How does a binder grip a surface made largely of loops, where acidic side chains and exposed backbone lie among scattered hydrophobic groups? Polar atoms that lose their water need new partners, while nonpolar ones need a close fit. This site on isopentenyl-diphosphate delta-isomerase from Desulfobacterales poses both problems to a nanobody. All structures and outcomes here are computed predictions, and experiments might show different effects on binding.

Target sequence: METVQEFVVLVDEQDRQIGIQAKQDVHSHNTPLHRAFSLFLFNPENRLLLQQRARIKKTWPLVWSNSCCGHPEPGESYEHAVIRRARFELGINVQKLHKISDYRYCFSKNGIVENEICPIFSGYYDGDVQPNQEEVESVKWIDWEAWVDETRRFPHRYSPWCIEETGIMASMDSFWSLGKIKQIGENPHRSRQCQRMLGAFYFL

Starting nanobody: QVQLQESGGGLVQAGGSLRLSCAVSGITSRINAMYWYRQAPGKQRELVAIILKDGNPFYADSAKGRFTISRDNTKNTVYLQMDNLKPEDTAVYYCNALDDIDRYWGQGTQVTVSS

A model of the two together, with the target as the first chain:
């Protein structure tokens, strides 16, 4: 099949589009700020779906992380990007999609920087997922309260954005249970200031 | 739900100009962005230009300074003005639209730039 060149959306700190860049070229020692998203997918038993990143991924291969991450394409809404990538990576149509919080991060590993505006979404799905093995090595469901405890006790086992995002969600009273999840308009939790973290953030 | 038809391609000598048109029909009110892509034989289909719903344009490096994307909402048409054409601009040019649900492609129009 013929491939289409993928692009990410370059943004300023107010999430205003200021440019585009080829996805294959965006990650470097000086990665420009660009759009991403994170999805936390829940089932009827209030369990979070975790995904283990595929072996062939260039960044954080085989690391356990939240349900799905991705990049909006130019002109694509965050919500459409979440739905598109959940279909592609997990074989599902996400239900009850809600933006939980704004989030901004900058992490470095092995000289490669991730520098993203990355709003956090929750979603719901009742049924089996169909992981795409090109993107996902493995999946598992974990009880939300057990997951929050796991991230506090063993933060180094998981992707750094997943740890921070879990902490943000756990600190928000309005996102306590699936039956109580509500859309928050302006996020009372401020985005973290970007700092280049050569592993020190998650090993203190 | 959205249909796209390109026109305006053809043969032009290097240094010349062409204006491509993309007629848009169907349900257009939810279109978030319009794009021009191009594909030379044996190459990946590459982005040329984007125009967002608010009218802001963005260009790939290969097009910057030479090409202009624009839109006429009264005709539901998106244009690509291509100036100072070079032989390496030879490709099939595709119009593309993105709405909240899907991405739509036109059939393409051939542009050939002779030296």
């Amino acid at each position: 099949m013929e491939t289409v060149q993928e692009f990410v959306v370059l943004v300023d700190e107010q999430d205003r589009q200021i440019g585009i860049q080829a996805k294959q070229d965006v990650h470097s020692h000086n990665t420009p700020l660009h759009r991403a998203f994170s999805l936390f997918l829940f089932n009827p038993e209030n369990r979070l779906l975790l995904q283990q990143r595929a072996r062939i991924k260039k960044t954080w291969p085989l690391v356990w992380s939240n349900s799905c991450c991705g990049h909006p394409e130019p002109g694509e809404s965050y919500e459409h990007a979440v739905i598109r990538r959940a279909r592609f990576e997990l074989g599902i149509n996400v239900q009850k999609l809600h933006k939980i919080s704004d989030y901004r991060y900058c992490f470095s590993k092995n000289g490669i920087v991730e520098n993203e505006i990355c709003p956090i979404f929750s979603g719901y799905y009742d049924g089996d997922v169909q992981p795409n093995q090109e993107e996902v090595e493995s999946v598992k469901w974990i009880d939300w309260e057990a997951w929050v405890d796991e991230t506090r006790r063993f933060p180094h086992r998981y992707s750094p954005w997943c740890i921070e995002e879990t902490g943000i969600m756990a600190s928000m009273d309005s996102f306590w249970s699936l039956g109580k999840i509500k859309q928050i308009g302006e996020n009372p939790h401020r985005s973290r200031q970007c700092q280049r973290m050569l592993g020190a953030f998650y090993f203190l | 739900q959205v249909q796209l038809q390109e026109s305006g391609g053809g043969l032009v000598q290097a240094g010349g100009s062409l204006r491509l048109s993309c007629a848009v029909s169907g349900i257009t009110s939810r279109i978030n962005a319009m794009y021009w892509y191009r594909q030379a034989p044996g190459k990946q289909r590459e982005l040329v230009a984007i125009i967002l719903k608010d009218g802001n344009p963005f260009y790939a490096d290969s097009a910057k300074g030479r090409f202009t994307i624009s839109r006429d909402n009264t005709k539901n048409t998106v244009y690509l003005q291509m100036d100072n054409l070079k032989p390496e601009d030879t490709a099939v040019y595709y119009c593309n639209a993105l709405d909240d649900i899907d991405r739509y492609w036109g059939q393409g129009t051939q542009v050939t730039v002779s030296s």

Numbering runs sequentially along each chain, without an antibody scheme. Initially, the binder's framework lies along the target's N-terminal stretch, CDR2 meets target residues 17–19 and Pro74, and CDR3 reaches Glu73, Glu76 and His80. Every swap is in the binder, and each variant is compared with the baseline, the best design so far.

## Variant 1: CDR2 position 52

L52F comes out level with the baseline in the prediction. Leu52 only grazes the target's Gln17 and Gly75, whereas the phenyl ring rests on Ile20, Pro74 and Gly75. However, binder Phe58 lets go of target Gln17 and Gly19, so gain and loss may cancel. Leucine stays.

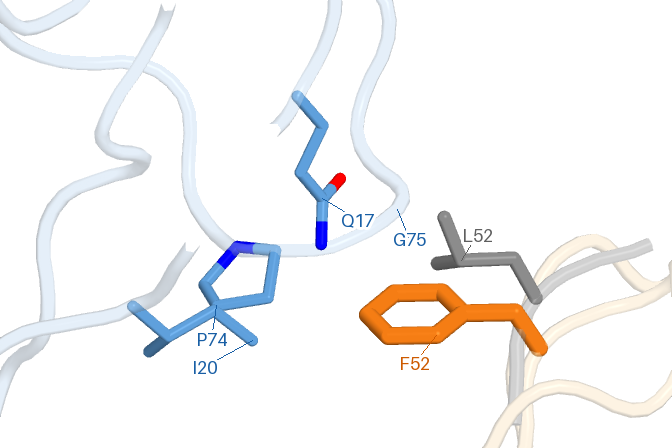
L52F beside target Gln17, Ile20, Pro74 and Gly75, with the old side chain gray, the new one orange and target residues blue. Dashes in these pictures mark polar contacts in a single prediction; the text goes by what most predictions agree on, which may be fewer bonds.

## Variant 2: CDR3 position 98

L98Y is inferior by the score. Leu98 lies against target Glu76, but with tyrosine the complex cannot be placed reliably. The larger, hydroxyl-bearing ring may not fit these surroundings, though no contacts are available to confirm it.

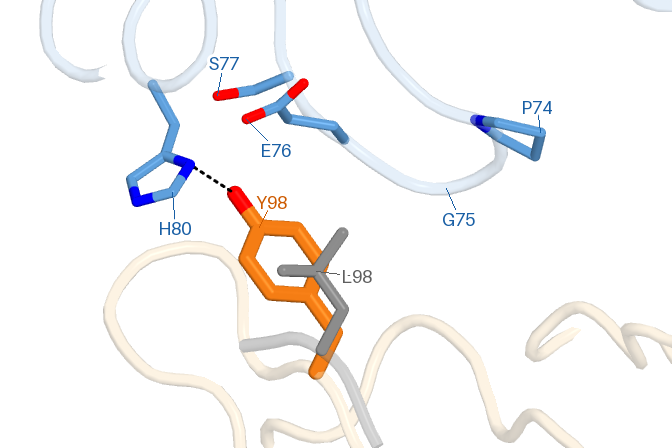
L98Y near target Pro74, Gly75, Glu76, Ser77 and His80.

## Variant 3: CDR2 position 56

N56R comes out ahead in the prediction. Asn56 has no lasting partner, while arginine hydrogen-bonds to the backbone of target Gln17. Its length probably brings a donor within reach of a carbonyl that asparagine misses. Arg56 joins the baseline.

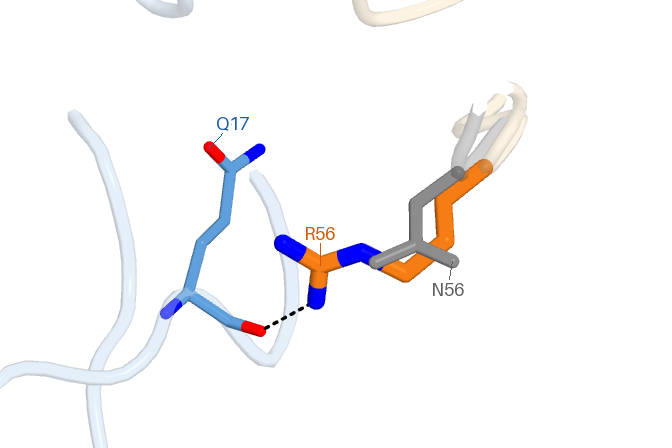
N56R with target Gln17.

## Variant 4: CDR3 position 101

I101T leaves the score essentially unchanged. Ile101 brushes target His80; Thr101 hydrogen-bonds to it through its own backbone, and binder Ala60 picks up target Phe7. Such a bond needs no particular side chain, which may explain the tie. Isoleucine is retained.

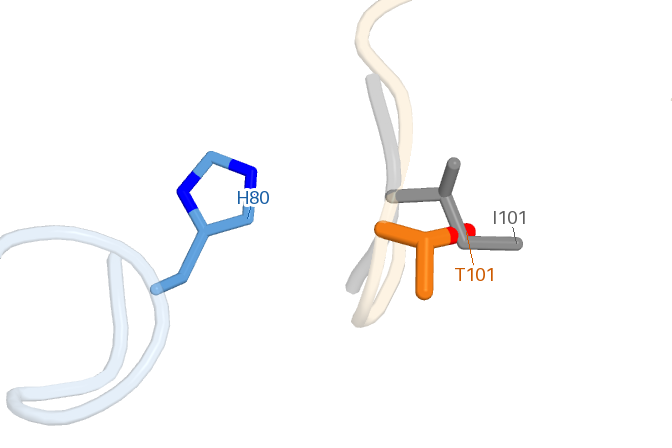
I101T with target His80.

## Variant 5: CDR1 position 32

N32A falls far behind in the prediction, with no dependable binding geometry. Asn32 makes only glancing contact with target Gly75, too little to explain the drop. Its amide may help shape CDR1 or complement the nearby target backbone.

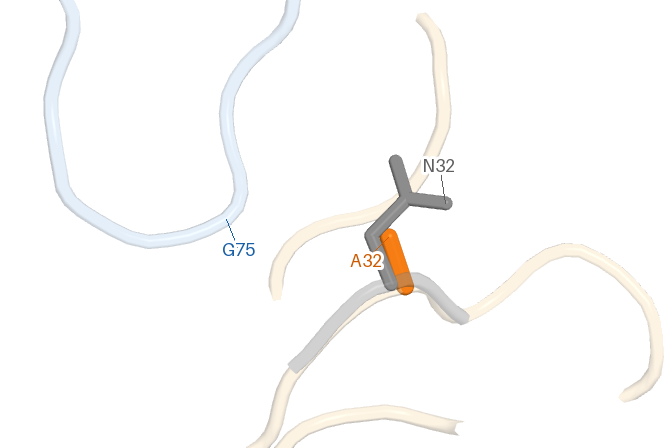
N32A with target Gly75.

## Variant 6: positions 58, 98 and 103

F58L/L98M/R103K is markedly inferior by the score. In the baseline, Phe58 covers target Gln17 through Ile20, Leu98 meets Glu76, and Arg103 forms a salt bridge with Glu73. The variant has no trustworthy pose. Each swap looks conservative, but together they remove a ring, a branch and a guanidinium group, and their effects cannot be separated.

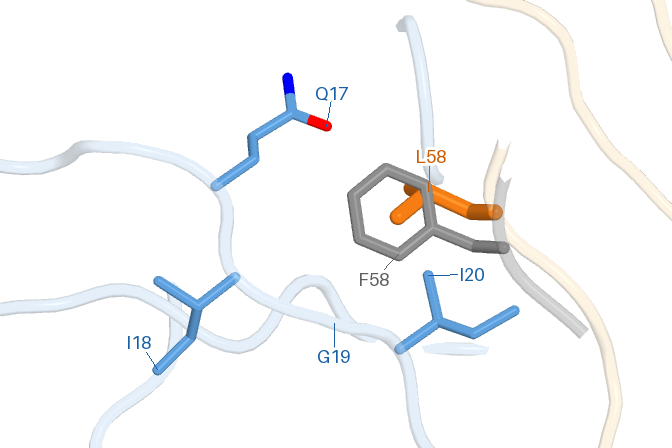
F58L beside target Gln17, Ile18, Gly19 and Ile20.

## Variant 7: CDR3 position 103

R103T comes out far behind, and the model cannot settle on a pose. Threonine is short and neutral, so it cannot reproduce the salt bridge from Arg103 to target Glu73. This single swap suggests that arginine's reach or charge matters in this baseline.

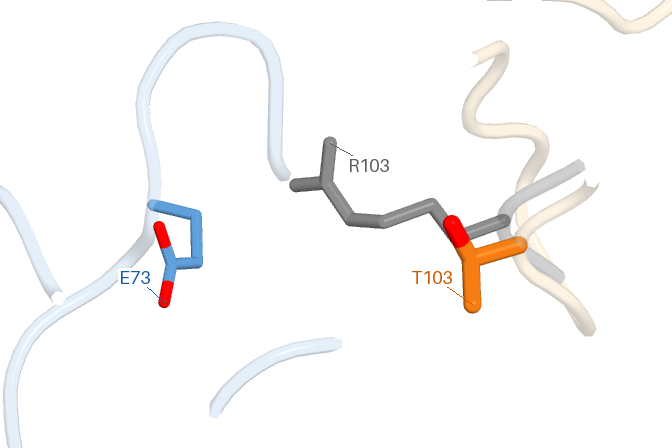
R103T with target Glu73.

## Variant 8: CDR2 position 56

R56A is inferior by the score and leaves the docking uncertain. A methyl group cannot donate the hydrogen bond that Arg56 makes to the target's Gln17 backbone. Both asparagine and alanine now trail arginine, consistent with a benefit from a long donor.

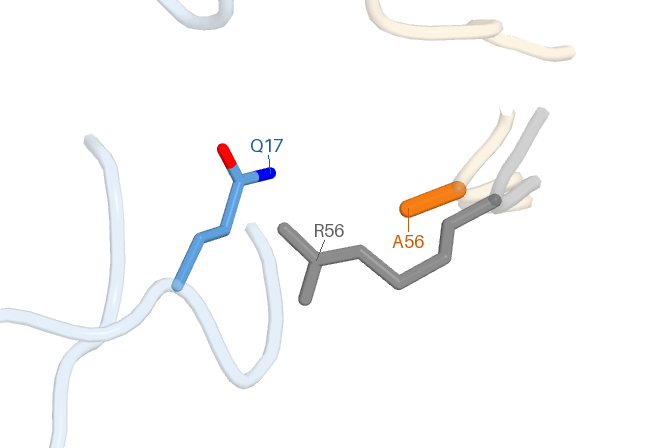
R56A with target Gln17.

## Variant 9: CDR3 position 98

L98F comes out ahead in the prediction. Where leucine meets only target Glu76, phenylalanine also covers Gly75 and His80. Binder Asp100 gains hydrogen bonds to target Ser77 and Ala60 touches Phe7, although binder Arg45 leaves Val4. A flat ring plausibly suits the exposed glycine backbone and the histidine, and tyrosine's earlier result points to the hydroxyl rather than the ring as the difficulty. Phe98 is carried forward.

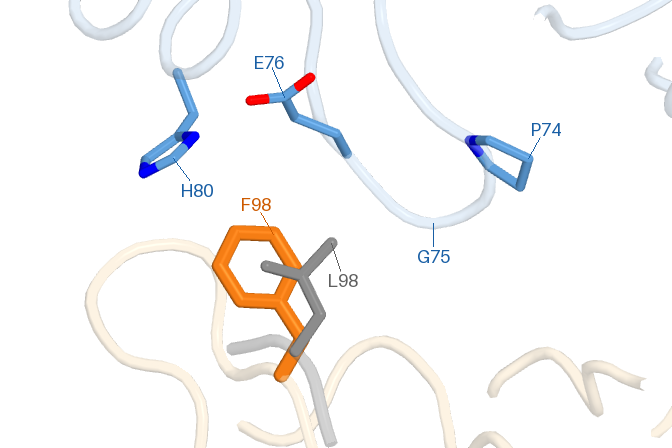
L98F beside target Pro74, Gly75, Glu76 and His80.

## Variant 10: CDR2 position 52

L52F, now alongside Arg56 and Phe98, is inferior by the score. The ring replaces leucine's light touch with packing on target Gln17, Ile20 and Pro74, and binder Asn32, Arg45 and Leu47 gain contacts. But binder Arg56 loses its bond to Gln17, and Phe58 leaves Gln17 and Ile18. The ring seems to compete with its neighbors, which now have more to lose.

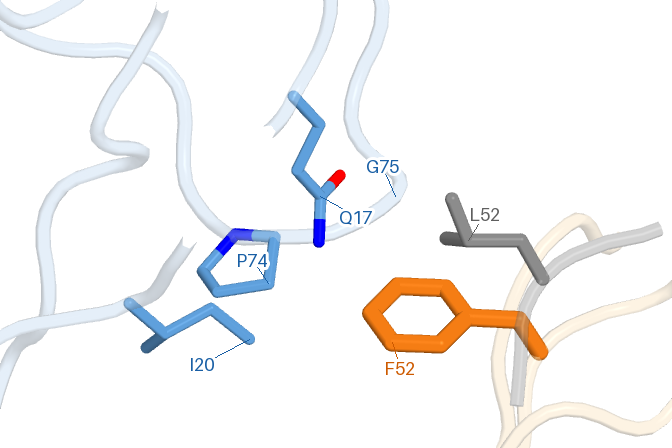
L52F beside target Gln17, Ile20, Pro74 and Gly75.

## Variant 11: positions 29, 98 and 101

S29F/F98L/I101Y falls far behind in the prediction, without a credible pose. Ser29 has no regular target partner and Ile101 only skims target His80, while Phe98 spans Gly75, Glu76 and His80. Returning to leucine presumably gives up the earlier gain, but either new ring could add to the loss.

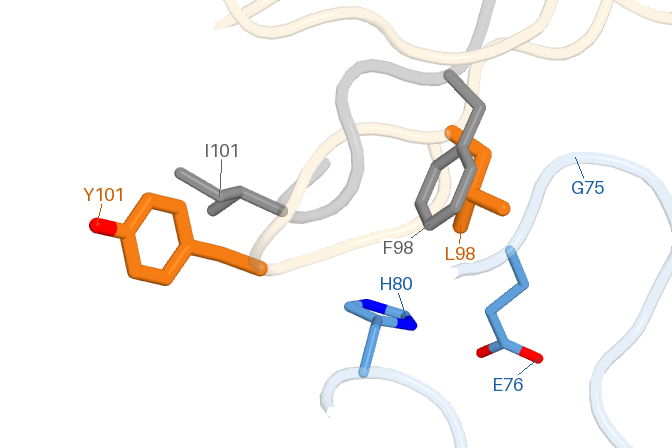
F98L and I101Y near target Gly75, Glu76 and His80.

## Variant 12: CDR3 position 98

F98Y is greatly inferior by the score. Yet tyrosine keeps phenylalanine's packing on target Gly75, Glu76 and His80 and adds a hydrogen bond to His80, while binder Arg45 regains Val4. These contacts do not explain the result. The hydroxyl may carry a cost in crowding or lost water that the bond does not repay.

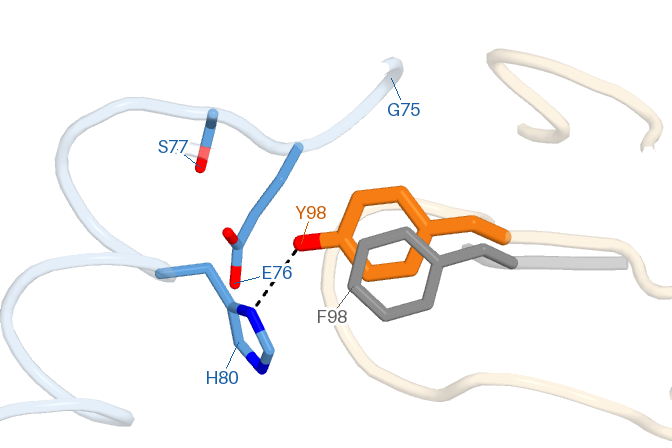
F98Y beside target Gly75, Glu76, Ser77 and His80.

## Variant 13: CDR1 position 35

Y35S comes out ahead in the prediction. Tyr35 hydrogen-bonds to the backbone of target Pro74, whereas serine makes no persistent contact, and binder Asp100 also loses its bonds to Ser77. In exchange, binder Phe98 reaches target Glu73, Leu52 settles on Gln17, and Arg45 meets Val4. Removing bulk may let the surfaces seat better. Ser35 enters the baseline.

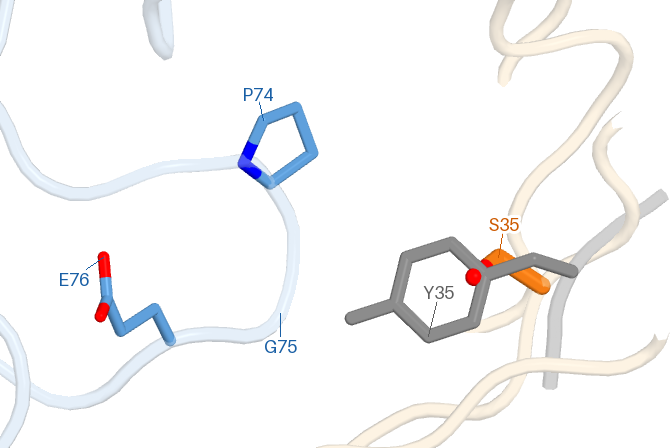
Y35S near target Pro74, Gly75 and Glu76.

## Variant 14: CDR3 position 98

F98Y, with Ser35 in place, is about even by the score. Tyrosine keeps target Gly75, Glu76 and His80 but not Glu73, and binder Ile101 loses its backbone bond to His80. The same swap was very costly with Tyr35, so the smaller residue may leave room for the hydroxyl. Phe98 stays for this baseline.

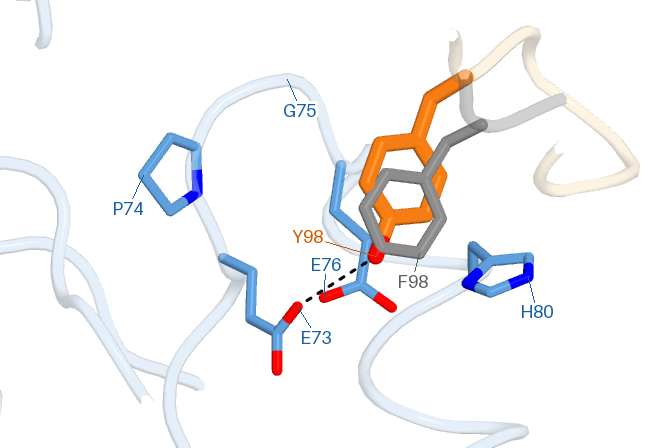
F98Y beside target Glu73, Pro74, Gly75, Glu76 and His80.

## Variant 15: positions 28, 52 and 98

T28I/L52F/F98Y is superior by the score and becomes the baseline. Neither residue at 28 has a steady target contact. Phe52 adds target Pro74 to leucine's contact with Gln17, and Tyr98 lies on Glu73, Gly75 and Glu76 but leaves His80.

Binder Asn32 now packs against target Gly75 and hydrogen-bonds to its backbone. Binder Leu47 trades packing on Ile20 and Pro74 for a backbone bond to Gln5, and Arg56 loses its bond to Gln17. The interface appears to reseat as a whole, and no single swap can take the credit.

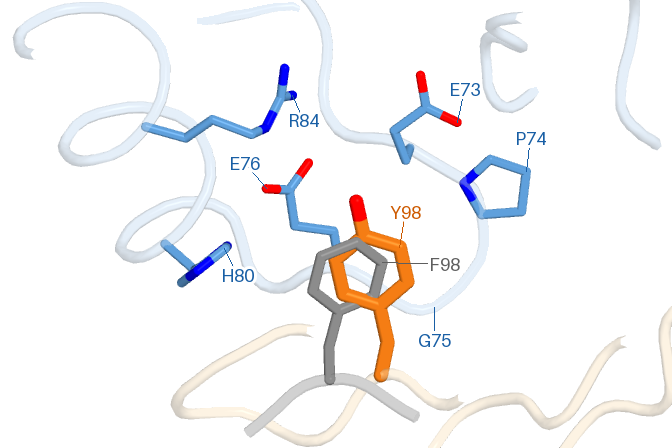
F98Y beside target Glu73, Pro74, Gly75, Glu76, His80 and Arg84.

## Variant 16: CDR1 position 32

N32D comes out far behind, with no reliable pose. Asn32 rests on target Gly75 and bonds to its backbone. Aspartate is similar in size but lacks the amide donor and brings negative charge toward an acidic loop. Together with the alanine result, this suggests the amide itself matters.

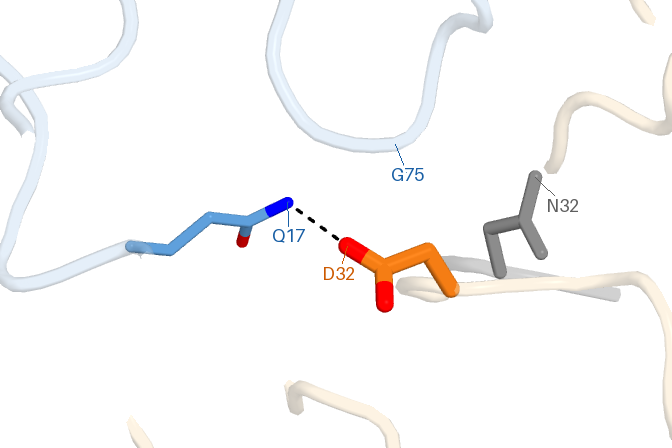
N32D near target Gln17 and Gly75.

## Variant 17: positions 32, 58 and 102

N32H/F58M/D102Y is far inferior by the score, and its placement is unresolved. The swaps replace Asn32, which bonds to target Gly75; Phe58, which rests on Ile20; and Asp102, which hydrogen-bonds to His80. Position 32 is a suspect given its history, but any of them could contribute.

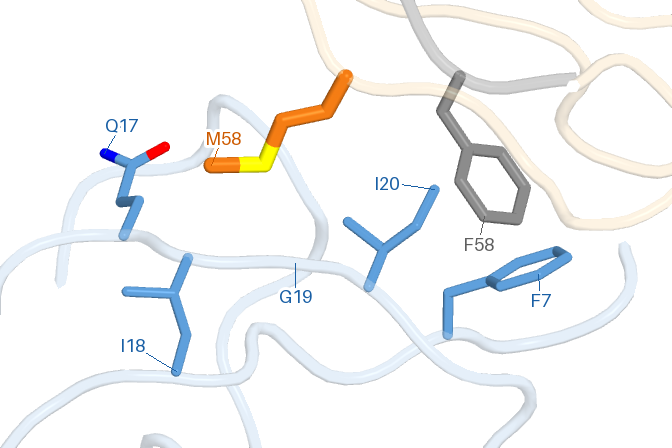
F58M near target Phe7, Gln17, Ile18, Gly19 and Ile20.

## What the target asks of a binder

The best design is variant 15, which differs from the start by T28I/Y35S/L52F/N56R/L98Y. It comes out far ahead of the start in the prediction, with a confidently modelled interface.

Final nanobody: QVQLQESGGGLVQAGGSLRLSCAVSGIISRINAMSWYRQAPGKQRELVAIIFKDGRPFYADSAKGRFTISRDNTKNTVYLQMDNLKPEDTAVYYCNAYDDIDRYWGQGTQVTVSS

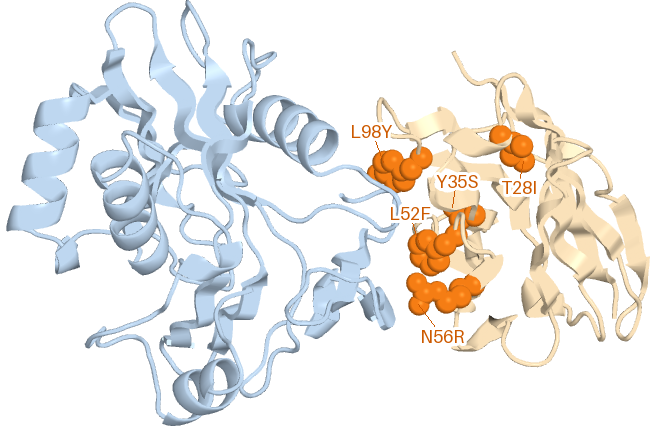
The final complex, with the target pale blue, the binder pale orange and side chains that differ from the start as orange spheres.

Around the target's Glu73–Glu76 loop, the predictions favor asparagine at binder position 32, an aromatic ring at 98 and small serine over tyrosine at 35. Tyr98 is tolerated only alongside Ser35, and Phe52, which bridges target Gln17 and Pro74, appears in an improvement only with companion swaps. Arginine is favored at 56 and 103 where tested, although neither holds a steady contact in the final model.

The remaining modelled grip comes from binder Phe58 on target Ile20, Asp100 to Asp102 hydrogen-bonding with Ser77 and His80, and the framework. There, binder Tyr37, Gln44, Arg45 and Trp105 surround target Val4, Leu47 meets Phe7, and backbone bonds hold Thr3 and Gln5. These framework residues are never swapped, so their preferences remain untested.

The predictions disfavor alanine or aspartate at 32, the short side chains tried at 56 and 103, and tyrosines at both 35 and 98. They also caution against adding a ring or hydrogen bond without checking what its neighbors lose.